Engineer: The site on this bacterial nucleotidyltransferase family protein is mostly loop and strand, mixing greasy side chains with charges and exposed backbone. A binder has to cover the nonpolar parts while compensating the polar groups for the water they lose.

The target sequence is: MTDPDLISLFVQPLNRLRIPYLVTGGVAAVIYGEPRLTRDIDLVLDLRAGDVPRLAGAWSTGDFYVPPVEVMAEEAARPAHGHFNIMHQDTAFRADVYCLGSEDELGAWALRHARQIRIGDDEVAVAPVEYVIVKKMQYFMTGGSDRHLRDIRAMLRLCGDQVDQAELERWLDQLNLRRVWNDVIQRQAES

The starting design, an 89-residue minibinder, is: MSEEQEAAYRKLLDVVEFALEQIDVYELETNKSYMLRFVRKQLERVDDEELREMLKELEEEVEEVDDKEELRELLEEYADIARAKLEGR

In silico complex, binder last:
């Protein structure tokens, strides 16, 4: 028997329930870039009110910290920034779940352009590389961590020919990230 | 410190830090139930006697918690214990 992993714990239930989702964040950065250990998975869910009871039942409270169904419903109903967390008690692996907001054009675009990647016996919906880059720019702007910049550079180095440059630039412009991108990504690439 | 001890203290720290982060998400009795369930599962799997004694004490202390601030203080204490063990290698 293999040890539980982030895919078996947090993605398999979403596939079984047919709830639309994207793997993003650190796990997506590993898929597109350089390997590193991670104990969390970031997920964007298109979580409808009717889906919440089924999702809340996907994880046993005997094995997981899982929010009350009312908390999930409240977060799913937010027009933006709905968020909740789940932790597997035995491994301390966690999922950070972000609910797709009604005004989230970038997230909606990413769901339409998800990459389907097979990992073992599982098919996994992974956010497009452009989405992952843009989100890491947003996280850099709020927290300033050089890890986000290193992840972006690794993805550009390893998967740069897969990046739709026009699409990436469109999102950077729309989200007011272009100036910082030019300063911290393009300027360093020229040195 | 053995690999079993290191893994156990890492897991304890991760679970306790998560519980602290989420302390306002769950009702007190739910928080206590999750922590008790975690501890009891670890007691089924851990053979090291020092770890078992620590886990039994945590179990008793969680059962005695009467409000959220007591739970927060207890969880902070065990986070400090775990951090100290993990840093003292």
């Amino acid at each position: 028997m293999t040890d539980p992993d982030l895919i078996s714990l947090f993605v398999q239930p979403l596939n079984r329930l047919r709830i639309p989702y994207l793997v993003t964040g650190g796990v997506a950065a590993v898929i597109y870039g350089e390997p590193r250990l991670t104990r969390d998975i970031d997920l964007v869910l298109d979580l409808r009110a009717g889906d919440v009871p089924r999702l809340a039942g996907a994880w046993s409270t005997g094995d997981f910290y899982v929010p009350p169904v009312e908390v999930m419903a409240e977060e799913a109903a937010r027009p933006a920034h709905g968020h909740f967390n789940i932790m597997h008690q035995d491994t301390a692996f966690r999922a950070d779940v972000y609910c797709l907001g009604s005004e989230d054009e970038l997230g909606a675009w990413a769901l339409r352009h998800a990459r389907q990647i097979r990992i073992g016996d599982d098919e996994v919906a992974v956010a497009p590389v452009e989405y992952v880059i843009v989100k890491k720019m947003q996280y850099f702007m709020t927290g300033g961590s050089d890890r986000h910049l290193r992840d972006i550079r690794a993805m550009l180095r390893l998967c740069g020919d897969q990046v739709d440059q026009a699409e990436l630039e469109r999102w950077l412009d729309q989200l007011n990230l272009r100036r910082v991108w030019n300063d911290v990504i393009q300027r360093q690439a020229e040195s | 410190m053995s690999e079993e001890q290191e893994a156990a203290y890492r897991k304890l720290l991760d679970v306790v830090e998560f519980a602290l982060e989420q302390i306002d998400v769950y009702e007190l009795e739910t928080n206590k139930s999750y922590m008790l369930r975690f501890v009891r599962k670890q007691l089924e799997r851990v053979d090291d006697e020092e770890l078992r004694e620590m886990l039994k004490e945590l179990e008793e202390e969680v059962e005695e918690v009467d409000d959220k601030e007591e739970l927060r203080e207890l969880l902070e204490e065990y986070a400090d214990i775990a951090r100290a063990k993990l840093e003292g290698r």

Analyst: The binder meets the site with its first two helices and the loop between them. All the structures and outcomes here are computed, and none is confirmed by experiment.

Engineer: Does binding survive the binder mutation D14Y intact?

Analyst: No, it is predicted to weaken. D14, on helix 1, forms a salt bridge with target R39 and rests against target A92. Tyrosine touches both but has no charge, so losing the ion pair is a likely cost. The starting sequence remains the working design.

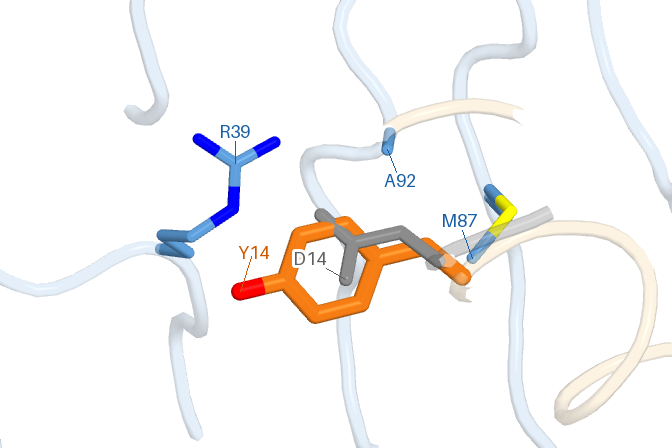
Binder mutation D14Y, with the old side chain gray, the new one orange and target R39, M87 and A92 blue. Only one of the repeated predictions is pictured each time, with dashes for its possible hydrogen bonds; the text counts only contacts that most of the models share.

Engineer: Judge the Y34F variant: does binding to the target drop?

Analyst: Yes, predicted binding drops. Y34, on helix 2, lies against target T61 and Y65 and hydrogen-bonds to the backbone of target V66. Phenylalanine loses that bond and trades T61 for target Q89. New contacts elsewhere, including a hydrogen bond from binder N31 to target Y65, apparently fail to compensate. Y34 stays.

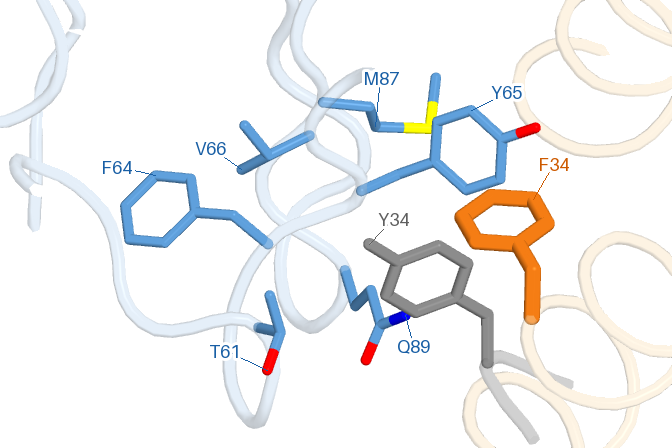
Y34F beside target T61, Y65, V66 and Q89.

Engineer: Suppose someone swaps in I81R. Is that an upgrade for binding?

Analyst: Yes, a predicted upgrade. Position 81 is on helix 4, where neither isoleucine nor arginine makes lasting contact with the target, so the contacts don't explain the gain. I81R enters the working design.

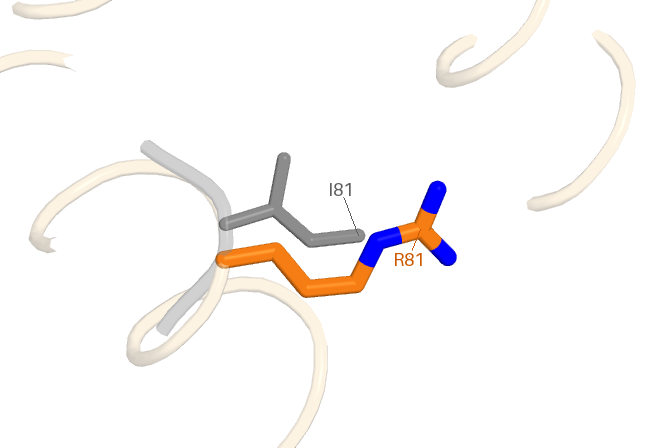
I81R, with no target residue near enough to show.

Engineer: With I81R in place, does binding survive Y34F intact?

Analyst: No, modelled binding weakens again. The ring still meets target Y65 and exchanges target T61 for Q89, but without a hydroxyl it cannot bond to the target's V66 backbone. Binder Q22 also loses its hydrogen bond to target N85. The tyrosine is kept.

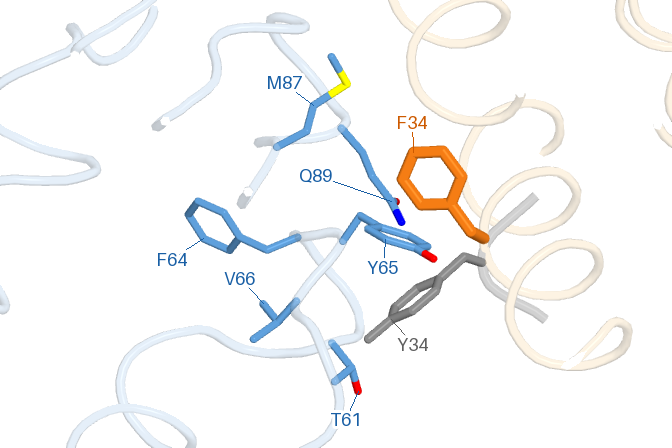
Y34F with target T61, F64, Y65, V66 and Q89.

Engineer: Take the Y26K variant: does binding drop?

Analyst: Yes, it drops steeply in the prediction. Y26 sits in the binder's loop and nestles against target Y65, V66, P67 and P68. With lysine, the binder has no reliable placement, so there are no new contacts to read. A flexible, charged chain is probably a poor match for an aromatic and proline surface. Y26 stays.

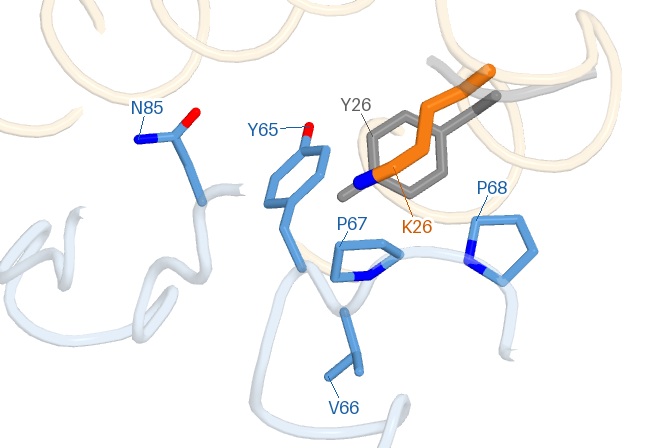
Y26K laid onto the earlier design's pose, near target Y65, V66, P67 and P68.

Engineer: Would swapping in F18R be an upgrade?

Analyst: No, a large predicted downgrade. F18, on helix 1, fits among target Y65, N85, M87 and R94, whereas the arginine variant cannot be positioned with confidence. It likely sacrifices nonpolar packing while bringing a positive charge near R94. The working design keeps F18.

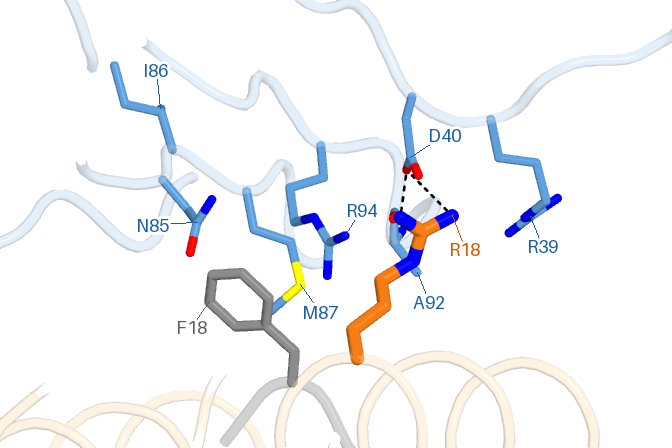
F18R among target R39, N85, M87 and R94.

Engineer: Does binding come through R37L intact?

Analyst: No, computed binding weakens sharply. R37, on helix 2, hydrogen-bonds to the backbone of target T61 and touches target G62. With leucine, the arrangement of the complex becomes uncertain. Its side chain cannot hydrogen-bond, which may leave that backbone without a partner. The mutation is set aside.

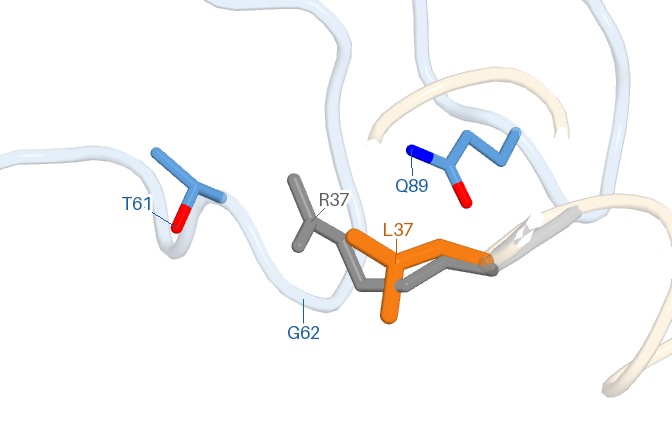
R37L superimposed on the earlier design's pose, with target T61, G62 and Q89.

Engineer: Judge the E21K variant: does binding fall?

Analyst: Yes, it is predicted to fall a long way. E21, on helix 1, forms a salt bridge with target R94. Lysine puts a positive charge beside that arginine, presumably turning attraction into repulsion, and binder Q22 loses its hydrogen bond to target N85. E21 stays.

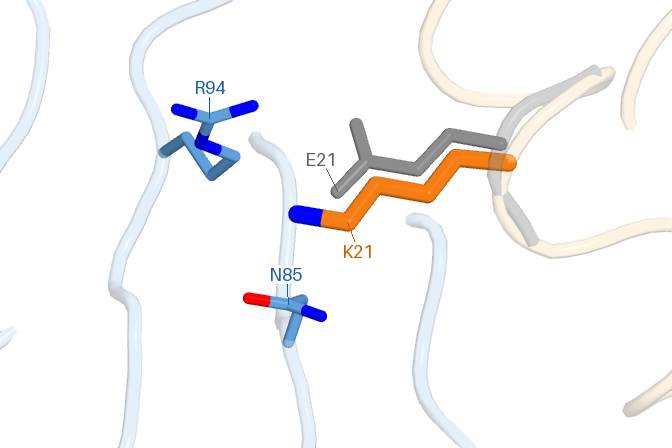
E21K next to target N85 and R94.

Engineer: Suppose Y26A goes in. Is that an upgrade?

Analyst: No, a severe downgrade in modelled binding. No dependable binding position emerges. Alanine's methyl group is probably too small to cover target Y65 through P68 as tyrosine does, which suggests that charge is not lysine's only problem here. The working design is unchanged.

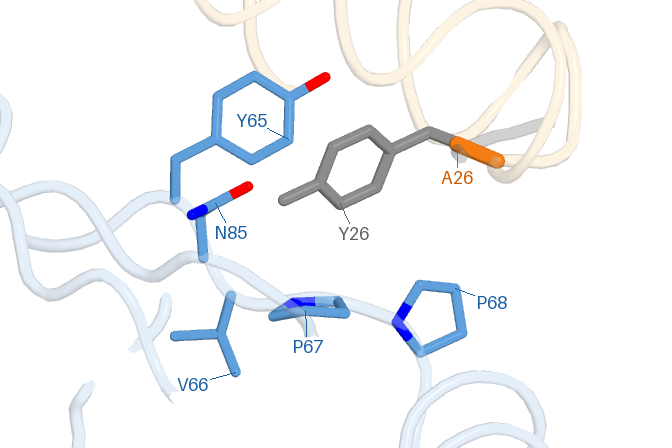
Y26A facing target Y65, V66, P67 and P68.

Engineer: Does binding survive Y26V intact?

Analyst: No, it is expected to weaken greatly, and the binder's placement is again unresolved. Valine is nonpolar but short and branched, so hydrophobicity alone seems unable to replace tyrosine's fit along that target loop. Y26 is retained.

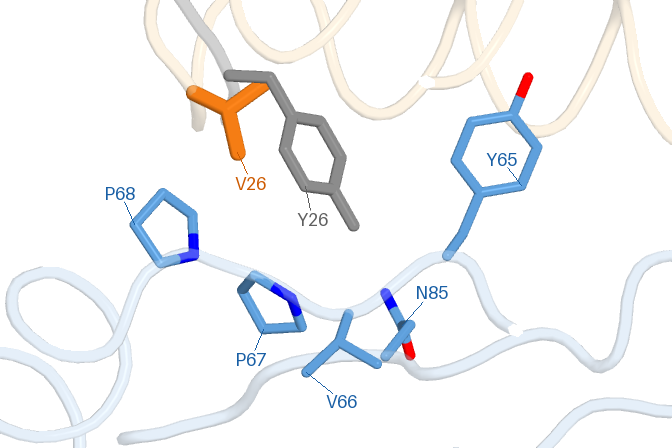
Y26V alongside target Y65, V66, P67 and P68.

Engineer: Consider the D14E variant: does binding drop?

Analyst: Yes, predicted binding drops. Glutamate preserves the salt bridge to target R39 and touches target A92, which aspartate doesn't in the current working design. The contacts therefore don't account for the loss, though the longer chain may be costlier to hold in place. D14 stays.

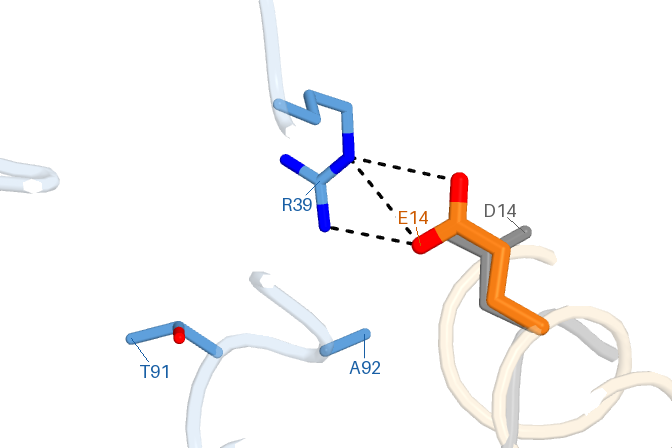
D14E near target R39, T91 and A92.

Engineer: Suppose someone swaps in R37N. Would that be an upgrade?

Analyst: Yes, a computed upgrade. Asparagine gives up the contact with target G62 but keeps the hydrogen bond to the target's T61 backbone. Elsewhere, binder V15 meets target M87, binder K41 touches target D90, and binder Q42 hydrogen-bonds to D90. Taken with leucine, this suggests that position 37 needs hydrogen bonding more than length or charge. R37N joins I81R in the working design.

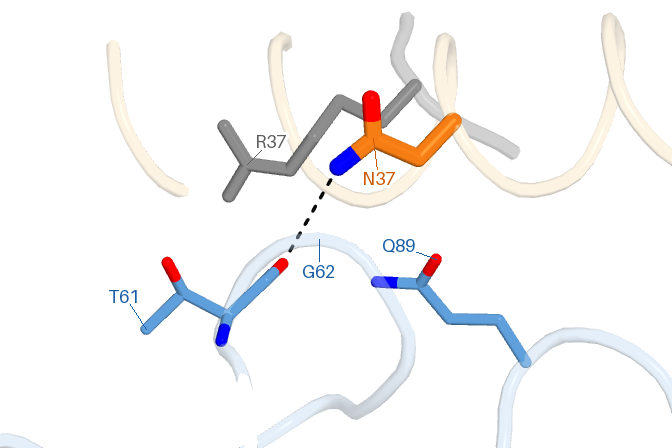
R37N beside target T61, G62 and Q89.

Engineer: On that background, does binding survive Y34F intact?

Analyst: No, and this time the predicted weakening is large. Phenylalanine keeps contact with both target T61 and Y65, which points to the missing bond to the target's V66 backbone as a likely cause. Binder K41 also loses contact with target D90. Y34 remains.

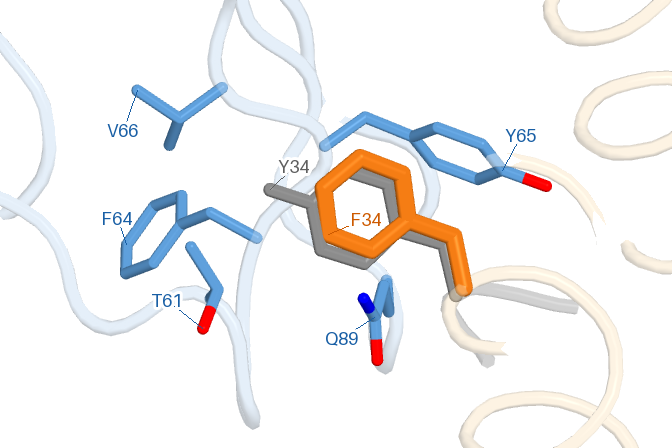
Y34F against target T61, Y65 and V66.

Engineer: Judge the Y34Q variant: does binding drop?

Analyst: Yes, modelled binding drops heavily. Glutamine keeps the bond to target V66 and still touches target Y65, but leaves target T61. Binder Q22 loses its bond to target N85, and binder K41 and Q42 lose contacts with target D90, despite gains at binder F18 and N31. The position appears to need ring and hydroxyl together, and tyrosine stays.

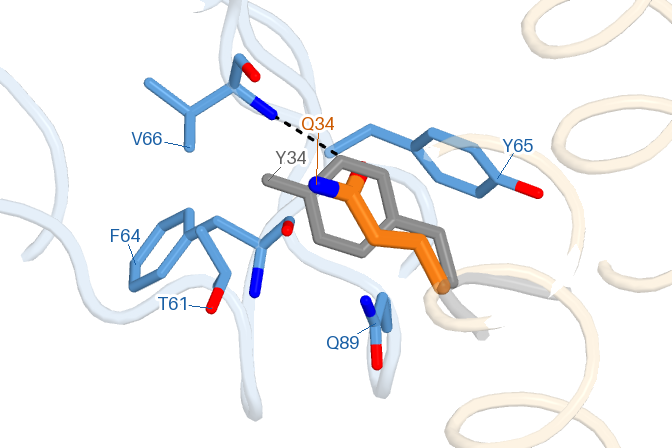
Y34Q with target T61, Y65, V66 and Q89.

Engineer: If K11H is swapped in, is that an upgrade?

Analyst: Yes, an upgrade in predicted binding. K11, on helix 1, hydrogen-bonds to the backbone of target D90 and leans on target D90 and T91. Histidine lets go of T91 but bonds to the backbones of both target Q89 and D90, so its rigid ring may hold this loop more precisely. Among other shifts, binder K41 gains a salt bridge to target D90, while binder V15 loses touch with target Y65 and A92. K11H is carried forward.

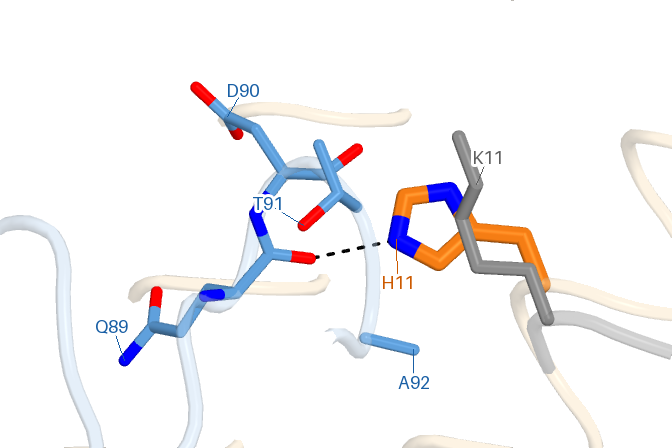
K11H beside target Q89, D90, T91 and A92.

Engineer: Does binding come through Y26F intact?

Analyst: No, it is predicted to weaken sharply. Phenylalanine covers target Y65 through P68 just as tyrosine does. Binder F38 loses contact with target Q89, and binder V15 regains target Y65. The hydroxyl seems to matter, but it has no evident bonding partner on the target, and the contacts don't explain so large a loss. Y26 stays.

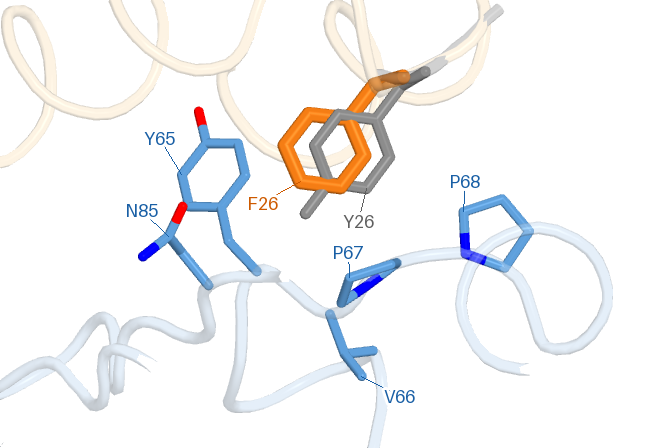
Y26F next to target Y65, V66, P67 and P68.

Engineer: Judge the A19I variant: does binding drop?

Analyst: Yes, computed binding drops steeply. A19, on helix 1, sits against target Y65, whereas isoleucine has no consistent target contact. Binder H11 loses its bond to the target's D90 backbone, binder Q22 loses its bond to target N85, and binder V15 moves from target M87 to Y65. The extra bulk may nudge the helix out of position. A19 is kept.

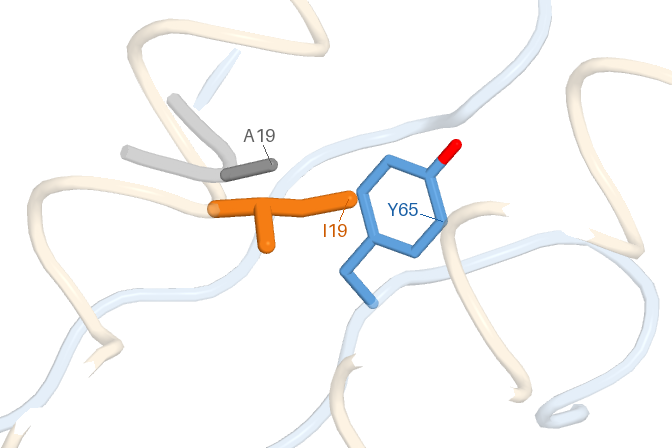
A19I near target Y65.

Engineer: Which design is best overall?

Analyst: It is K11H/R37N/I81R, which is predicted to bind far better than the start and has a confidently modelled interface.

Its sequence is: MSEEQEAAYRHLLDVVEFALEQIDVYELETNKSYMLNFVRKQLERVDDEELREMLKELEEEVEEVDDKEELRELLEEYADRARAKLEGR

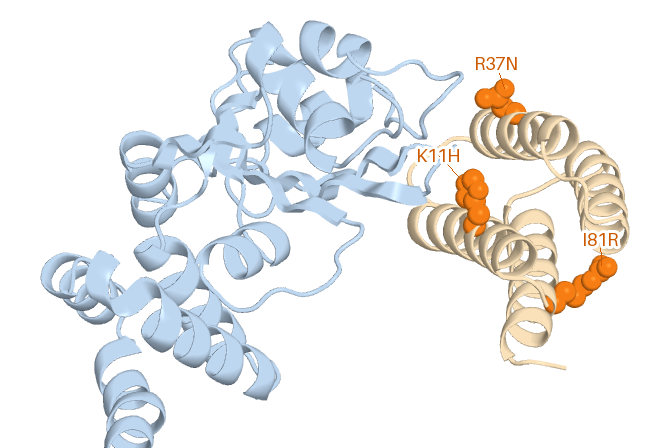
The final complex, with the target pale blue, the binder pale orange and the K11H/R37N/I81R side chains as orange spheres.

Engineer: So what does this target want from a binder?

Analyst: The predictions favor aromatic rings gathered around target Y65. That means phenylalanine at binder position 18, also reaching target M87, tyrosine at 26 along the target's prolines, and tyrosine at 34 bonding to the target's V66 backbone. Beside them, binder position 19 does better with a small alanine.

Around that core, they favor aspartate at binder position 14 for target R39 and glutamate at 21 for target R94. Compact polar side chains suit the exposed backbone: histidine at binder position 11 for target Q89 and D90, and asparagine at 37, whose partner is target G62 in the final design. Binder K41 pairs with target D63 and D90, and binder R45 with D90, though no variant tests either.

The predictions argue against positive charge near target R94, leucine at binder position 37, added bulk at 19, and small or flexible replacements at 26. Even the conservative mutations D14E, Y26F and Y34F lower expected binding, so the exact side chain appears to matter as well as its chemical class.